# A nanobody against an SCP2 domain, substitution by substitution

The target, an SCP2 domain-containing protein from Euteleostomi: MNLQMKIKEKNKASRPTKSNPPDGTAVTVVSASDHASANADGLQSDKIFEEISRCVHKTGDQLVSKVNAVFQWDIMDGGKIVAQWTLDLKTGSGEVYRGASRKPANTMFILSEHDFMELALGKIKPQKAFLIGKVKVKGNLLLSHKLETILKEYMKG

The starting binder, a 118-residue nanobody: EVQLVESGGGLVQPGGSLRLSCAASDYPISILDMGWYRQAPGKGREFVAAIDTDGTLYYADSVKGRFTISRDNSKNTVYLQMNSLRAEDTAVYYCAALPDPGILRLYWGQGTQVTVSS

Here is the predicted structure of the unmutated complex.
């Protein structure tokens, strides 16, 4: 039995996400008047971005080669930003990090946590969400389709 | 490329009605997700109503019960029937189309002005 080998594979298969999960910080910046702010530390969308991060660690060179762009998400609740995430598929072998992009994003997505999760779970199609204003896309709109197609292919979504 | 031409805007009193039309060319509207947005002075464009290729209707909360979107495939035209108009409905109304599934790009008409004023 190669238990040691299984442990080694697990450790190698997934570099720890940065271990920046938003552990319930005492100050959720957007919690003053919004109940959704109280949920920012445990957002379901965080798990989706962590999955994207694992994908980028495994196949980032291919993703960067195919996409060559920087994307930012502003996750909204009650009209306020409750999380920001950046997918850099332009620098090095790619990176996912919490927060606004360090360089100007080529495309920015603005949508609620609820609508983000409906898109991620396939409960609403991106074009419908866009048509009815549930997602706003700023910057290069053609890159949004490119990203969706490529992430779907690599994440078996 | 889909081209969209709006018509039917104008000046109307509060409580009145207007019907907007959006004629599409180069694509049959039966294969397009179609909708209406509006832009009041000094504001961004906001969603009003939509009809998808399956015939599902979508409305912004601010217009539910007062506005009705419909389409006539034989005339290749989408309509917005606006009833019980209020001053807050004053805006330029834009027809929008999504001709390519999976590409988040709205094609817009030129807009038609709706003014609700005593």
């Amino acid at each position: 039995m190669n238990l040691q080998m299984k442990i080694k594979e697990k450790n190698k298969a997934s570099r720890p996400t940065k271990s920046n999960p938003p552990d319930g910080t005492a100050v959720t910046v957007v919690s003053a008047s919004d109940h959704a702010s109280a949920n920012a530390d445990g957002l379901q969308s965080d798990k989706i971005f962590e999955e994207i991060s694992r994908c980028v660690h495994k196949t980032g060179d291919q993703l960067v080669s195919k996409v060559n762009a920087v994307f930012q998400w502003d996750i909204m609740d009650g009209g306020k930003i409750v999380a920001q995430w950046t997918l850099d598929l332009k620098t090095g072998s790619g990176e996912v990090y919490r927060g606004a992009s360090r360089k100007p994003a080529n495309t920015m997505f603005i949508l609620s946590e609820h609508d983000f999760m409906e898109l991620a779970l396939g409960k609403i199609k991106p074009q419908k969400a866009f048509l009815i204003g549930k997602v706003k896309v700023k910057g290069n709109l053609l890159l949004s389709h490119k990203l969706e197609t490529i992430l779907k292919e690599y994440m078996k979504g | 490329e889909v081209q969209l031409v709006e018509s039917g805007g104008g000046l109307v009193q509060p409580g009145g009605s207007l019907r907007l039309s959006c004629a599409a060319s180069d694509y049959p509207i039966s294969i397009l997700d179609m909708g209406w947005y509006r832009q009041a002075p000094g504001k961004g464009r906001e969603f009003v109503a939509a009809i998808d290729t399956d015939g599902t209707l979508y409305y912004a909360d601010s217009v539910k019960g007062r506005f009705t979107i419909s389409r006539d495939n034989s005339k290749n035209t989408v309509y917005l029937q606006m009833n019980s108009l209020r001053a807050e409905d004053t805006a330029v109304y834009y027809c929008a189309a999504l001709p390519d599934p999976g590409i988040l790009r709205l094609y817009w008409g030129q807009g038609t002005q709706v003014t609700v004023s005593s």

The nanobody sits against a helical stretch of the target that presents polar Gln127 and Lys128 beside hydrophobic Phe130, Leu131 and Ile132. Residues are numbered sequentially along each chain, not by an antibody scheme. Every structure and outcome here is a computed prediction, with nothing measured. Each round is compared with the parent sequence, the best design up to that point.

## The loops facing Lys128 and Phe130

Round 1. The backbone of the binder's CDR3 residue Gly102 hydrogen-bonds to the target's His145. What does G102E do?

Result: Predicted binding is essentially unchanged, and the parent stays. Glu102 keeps the bond and also rests against His145, to no evident advantage.

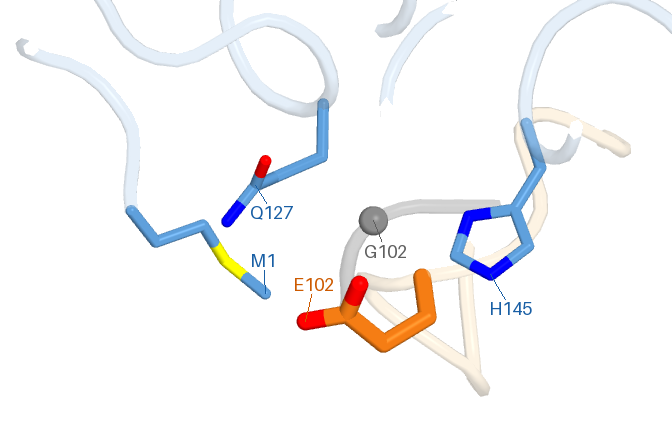
G102E with target Met1, Gln127 and His145; close-ups show the old side chain in gray, the new in orange and target residues in blue. Dashes in these pictures mark polar contacts in a single prediction; the text goes by what most predictions agree on, which may be fewer bonds.

Round 2. In CDR2, Asp52 forms a salt bridge with the target's Lys128. How does D52V fare?

Result: The modelled interaction gets weaker, with no reliable placement of the nanobody. Valine cannot pair with lysine's positive charge, which probably explains the loss.

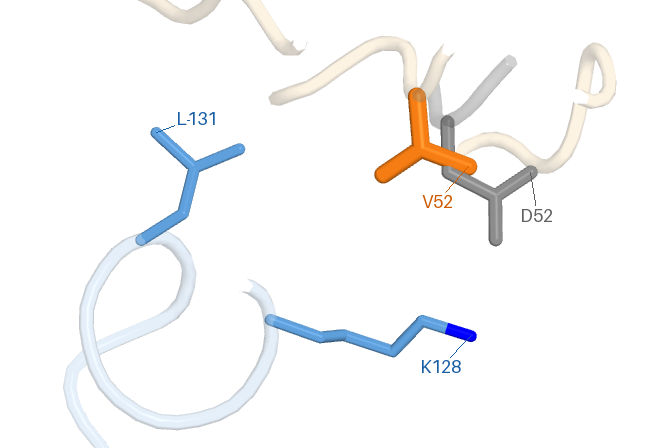
D52V with target Lys128 and Leu131.

Round 3. CDR3's Leu104 lies against the target's Gln127 and Phe130. What happens with L104A?

Result: It is predicted to boost binding and becomes the parent. Ala104 touches target Phe130 and Val137. The binder's Pro101 gains contact with Gln127 and a backbone hydrogen bond to target Leu141, while its Tyr58 reaches Lys128 and its Leu98 leaves Leu131. The smaller side chain may let CDR3 settle differently.

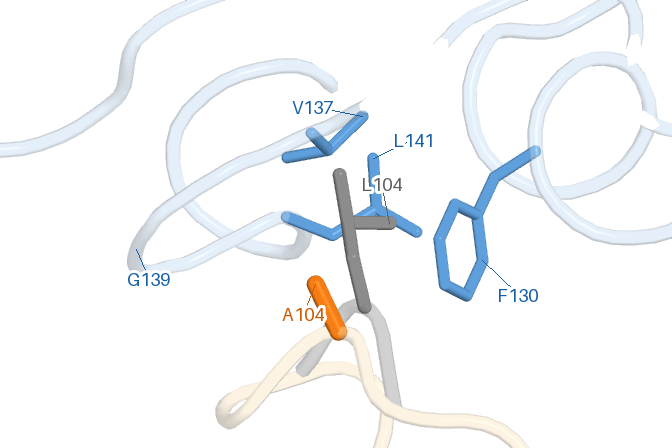
L104A with target Phe130, Val137, Gly139 and Leu141.

Round 4. The binder's Asp33 hydrogen-bonds to Gln127, pairs with Lys128 and touches Leu131. Its Leu98 meets Gln127 and Phe130, and Ile103 grazes target Gly139. What about D33E+L98H+I103V?

Result: This variant is far inferior by the score, and its position is uncertain. A longer acid or a polar ring might disturb the fit, but the three effects cannot be separated.

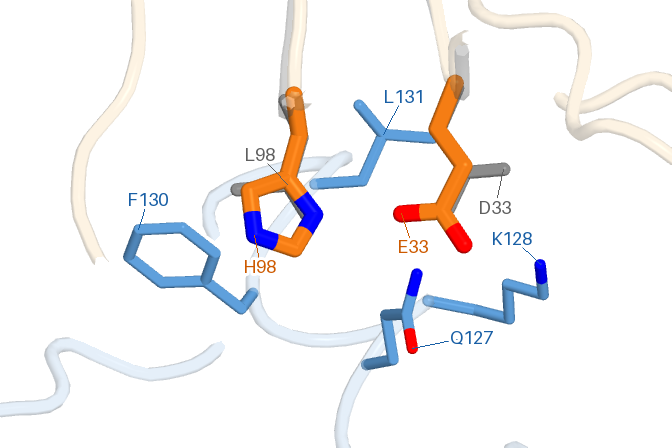
L98H and D33E with target Gln127, Lys128, Phe130 and Leu131.

Round 5. Pro99, in CDR3, makes no lasting contact with the target. What follows from P99L?

Result: The nanobody is predicted to bind far more weakly, and no dependable complex emerges. Contacts do not explain this; proline's rigid ring may hold the loop in shape.

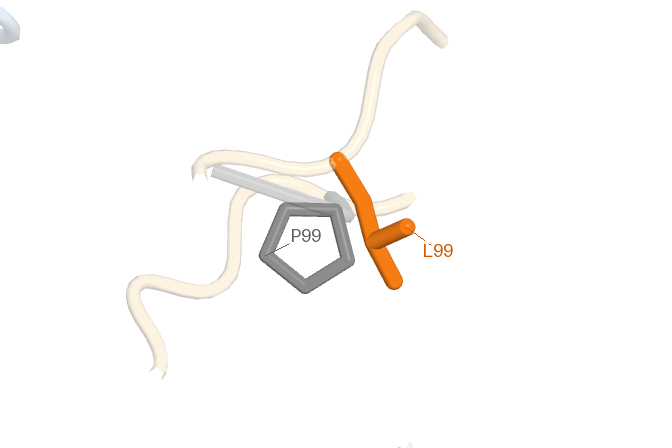
P99L, with no target residue close enough to draw.

Round 6. The binder's Met34 brushes Leu131, Asp52 pairs with Lys128, and Leu106 lies on Phe130. How does M34N+D52E+L106F compare?

Result: It is about level by the score, so the parent stays. The nanobody sits differently, with Asn34 still brushing Leu131 and Phe106 touching both Phe130 and Leu131. Glu52 keeps the salt bridge, suggesting that charge matters more than length there.

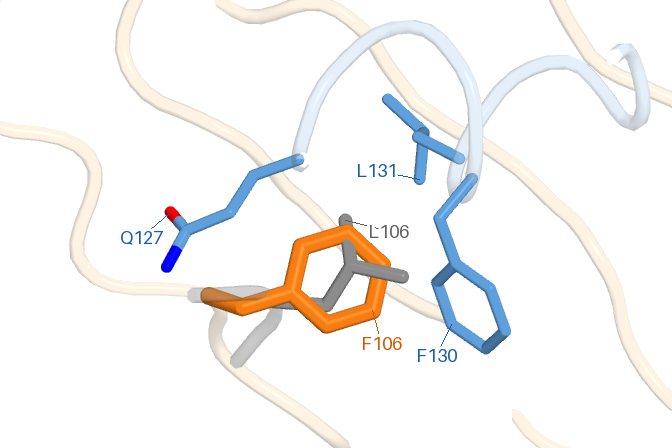
L106F with target Gln127, Phe130 and Leu131.

## Position 58 and the tip of CDR3

Round 7. CDR2's Tyr58 leans on the target's Lys128 and Ile132. What is the effect of Y58M?

Result: The modelled interaction gets much weaker, leaving the docking unresolved. In this parent, flexible methionine may be a poor stand-in for a flat ring with a polar tip.

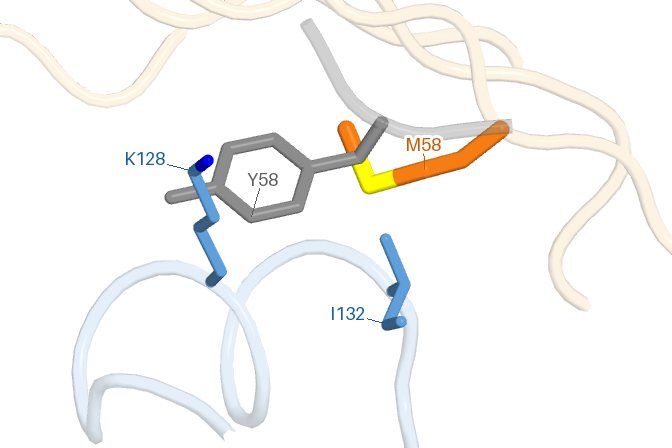
Y58M with target Lys128 and Ile132.

Round 8. Along with Tyr58, consider the binder's Pro101, which touches target Gln127, Leu141 and Leu142, and Gly102, which skims target residues 139 to 142. What does Y58W+P101L+G102H bring?

Result: It is predicted to diminish binding, and no clear arrangement appears. All three side chains grow, so crowding is plausible, though none can be singled out.

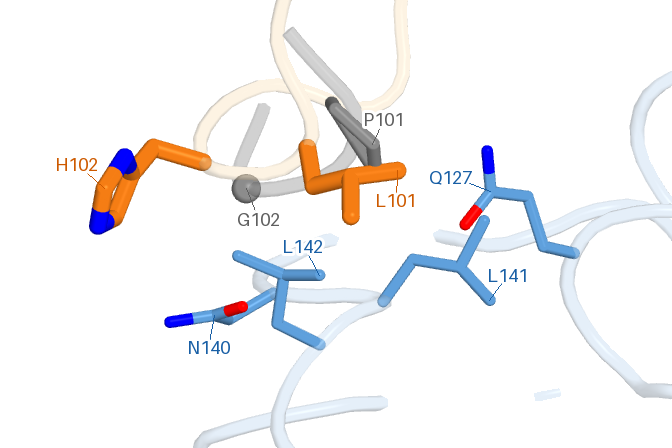
P101L and G102H with target Gln127, Asn140, Leu141 and Leu142.

Round 9. Pro101 also makes that backbone hydrogen bond to Leu141. How does P101H do alone?

Result: Predicted binding falls steeply, without a trustworthy pose. Histidine has the same backbone carbonyl, so what is missing is probably proline's compact shape or its restraint on the loop.

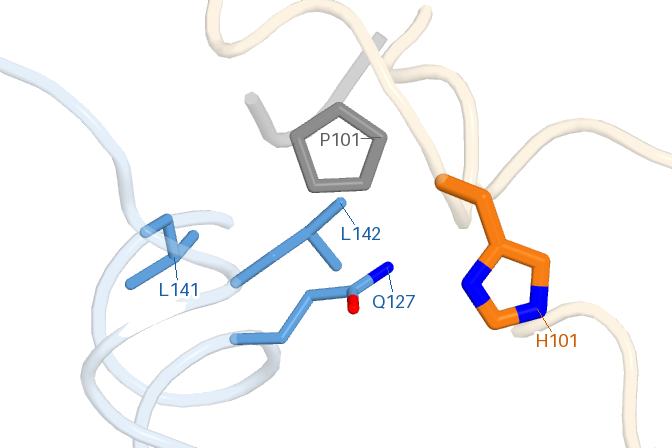
P101H with target Gln127, Leu141 and Leu142.

Round 10. Asp33 pairs with Lys128, while Pro101 and Gly102 lie by the target's Leu141. Where does D33N+P101I+G102L land?

Result: It is far inferior by the score, and the model cannot place it with certainty. Losing the proline fits round 9, but the neutralized acid or the bulk at 102 could also contribute.

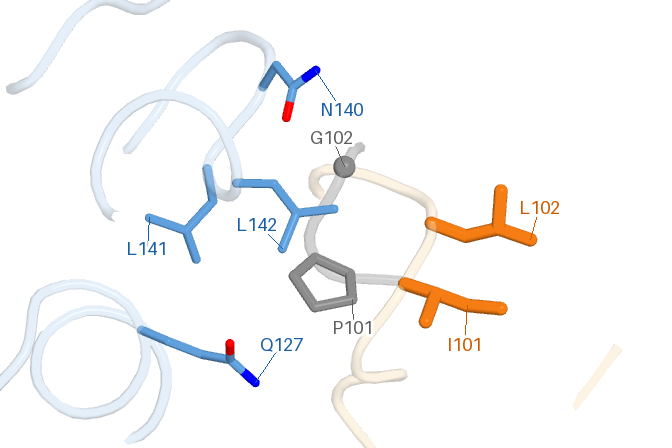
P101I and G102L with target Gln127, Asn140, Leu141 and Leu142.

## The rim near Ile132 and the flank of CDR3

Round 11. The binder's Ile31 has no persistent target contact, Tyr58 rests on Lys128 and Ile132, and Arg105 grazes Phe130. What comes of I31R+Y58N+R105T?

Result: The variant is predicted to bind far more tightly and takes over as parent. Arg31 and Thr105 make no regular contact, and Asn58 only brushes Ile132. The nanobody shifts: Asp33 presses against Lys128, and framework Tyr37 lies on Phe130 and hydrogen-bonds to its backbone, giving up a bond to target Gly133. Asp33 and the binder's Ala50 lose contact with Leu131. The gain may come from this reseating, but no single substitution can be credited.

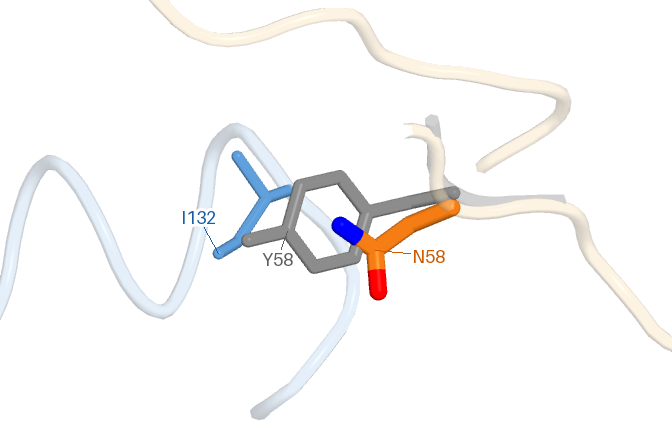
Y58N with target Ile132.

Round 12. The binder's Thr105 stays clear of the target. What does T105I do?

Result: The modelled interaction holds about steady, and the parent is kept. Ile105 stays clear too, which probably makes the choice between them unimportant.

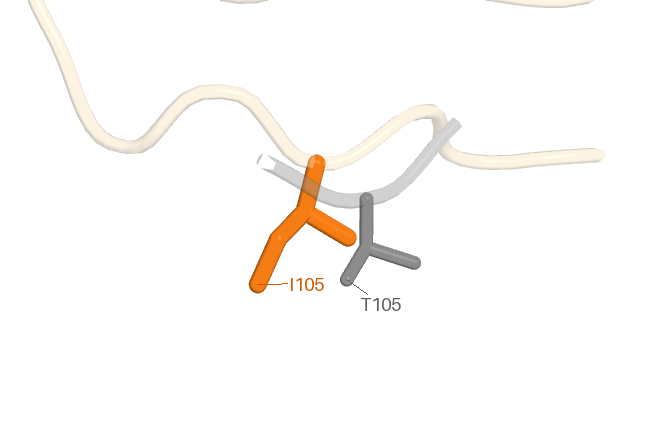
T105I, with no target residue within drawing range.

Round 13. The binder's Asn58 lightly touches Ile132. What happens with N58D?

Result: It is predicted to diminish binding sharply, with no credible docking. The two residues are nearly the same shape, so the likely problem is a negative charge beside hydrophobic Ile132.

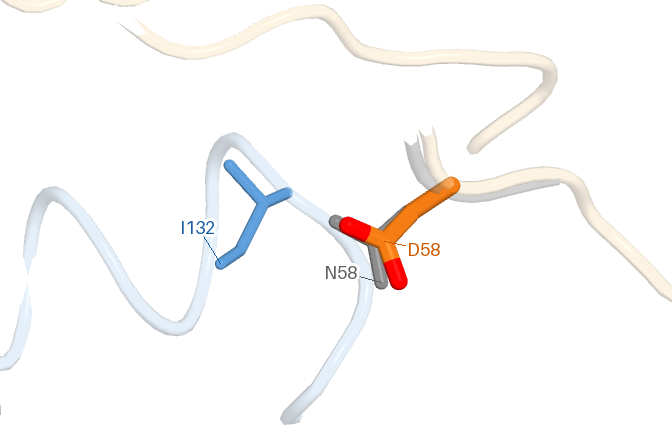
N58D with target Ile132.

## The surface around Leu131

Round 14. The binder's Met34 and Ala96 only skim Leu131, as Asn58 does Ile132. How does M34S+N58Y+A96I fare?

Result: It is superior by the score and becomes the parent. Ile96 sits against Phe130 and Leu131, Tyr58 returns to Ile132, and Ser34 remains marginal. Asp33 and Ala50 regain Leu131 as Tyr37 loses it, and Ala104 reaches Gln127. Fuller hydrophobic coverage is a plausible cause, though the substitutions were not tried separately.

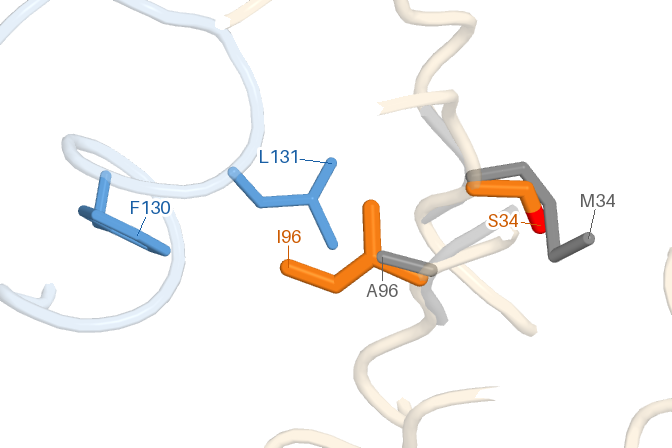
A96I and M34S with target Phe130 and Leu131.

Round 15. Asp33 and Asp52 both form salt bridges with Lys128, and Ile96 covers Phe130 and Leu131. What about D33S+D52E+I96T?

Result: The modelled interaction gets weaker. Glu52 keeps its bridge, but Ser33 just grazes Lys128 and Leu131, and Thr96 touches Leu131 without Phe130. The binder's Phe47 loses Leu131 and Ala104 loses Gln127. New contacts, from binder Asp100 to Lys128 and from the Gly102 backbone to target Lys125, apparently cannot offset the missing charge and thinner packing.

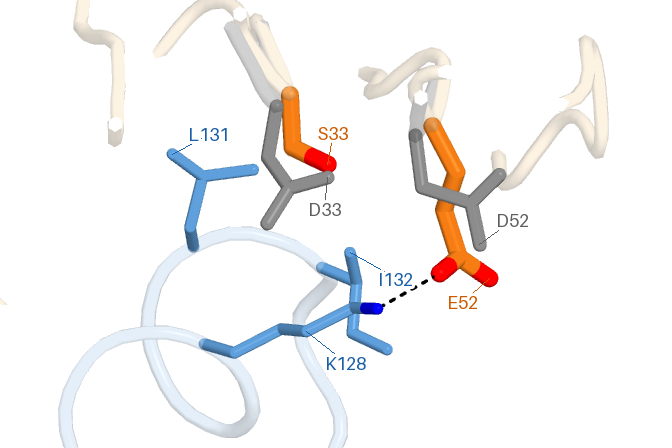
D33S and D52E with target Lys128, Leu131 and Ile132.

Round 16. The binder's Ala50 nestles against Leu131 and Ile132, Leu98 meets Gln127 and Lys128, and Gly102 brushes Lys125. What is the effect of A50Y+L98R+G102Y?

Result: This variant is predicted to bind much more weakly, and its placement is unresolved. Tyrosine may not fit at 50 or 102, and arginine puts a positive charge near Lys128; any of these could be responsible.

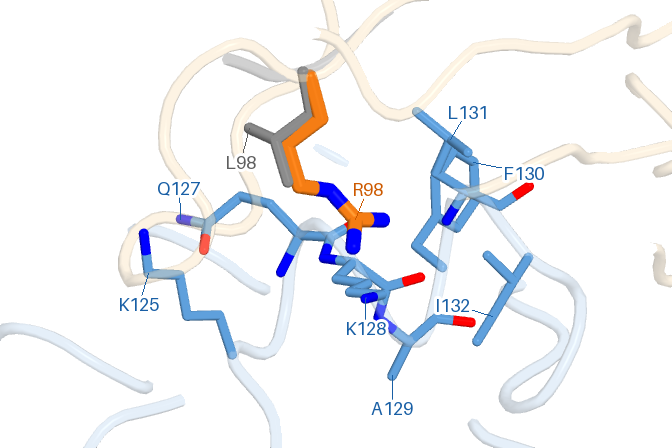
L98R with target residues including Lys125, Gln127, Lys128, Phe130 and Leu131.

## The whole interface

The best design comes from round 14 and is far superior to the start by the score, with a confidently predicted interface. It carries I31R+M34S+A96I+L104A+R105T, and position 58 is tyrosine again.

Its sequence: EVQLVESGGGLVQPGGSLRLSCAASDYPISRLDSGWYRQAPGKGREFVAAIDTDGTLYYADSVKGRFTISRDNSKNTVYLQMNSLRAEDTAVYYCIALPDPGIATLYWGQGTQVTVSS

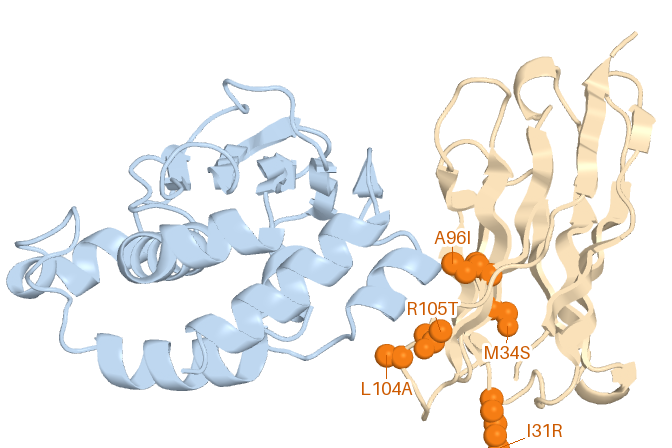
The final complex, with the target pale blue, the binder pale orange and side chains that differ from the start as orange spheres.

## What this target wants

The predictions favor acids around the target's Lys128. The binder's Asp33, Asp52 and Asp100 all form salt bridges with it, and glutamate can also make the bridge from 52.

They also favor hydrophobic and aromatic cover for the target's Phe130, Leu131 and Ile132. Binder residues Ile96 and Leu106 meet the first two, Phe47 and small Ala50 the last two, and Tyr58 meets Ile132. Framework Tyr37 and Trp108 lie on Phe130, with Tyr37 also hydrogen-bonding to its backbone. In CDR3, the models prefer alanine to leucine at 104, Leu98 stays against Gln127 and Lys128, and 105 accepts threonine or isoleucine.

The clearest things to avoid, judging by single substitutions in the parents tested, are valine in place of the acid at 52, methionine or aspartate at 58, and replacing Pro99 or Pro101. Bulk at 50 and histidine or arginine at 98 are also suspect, but were tried only in combinations.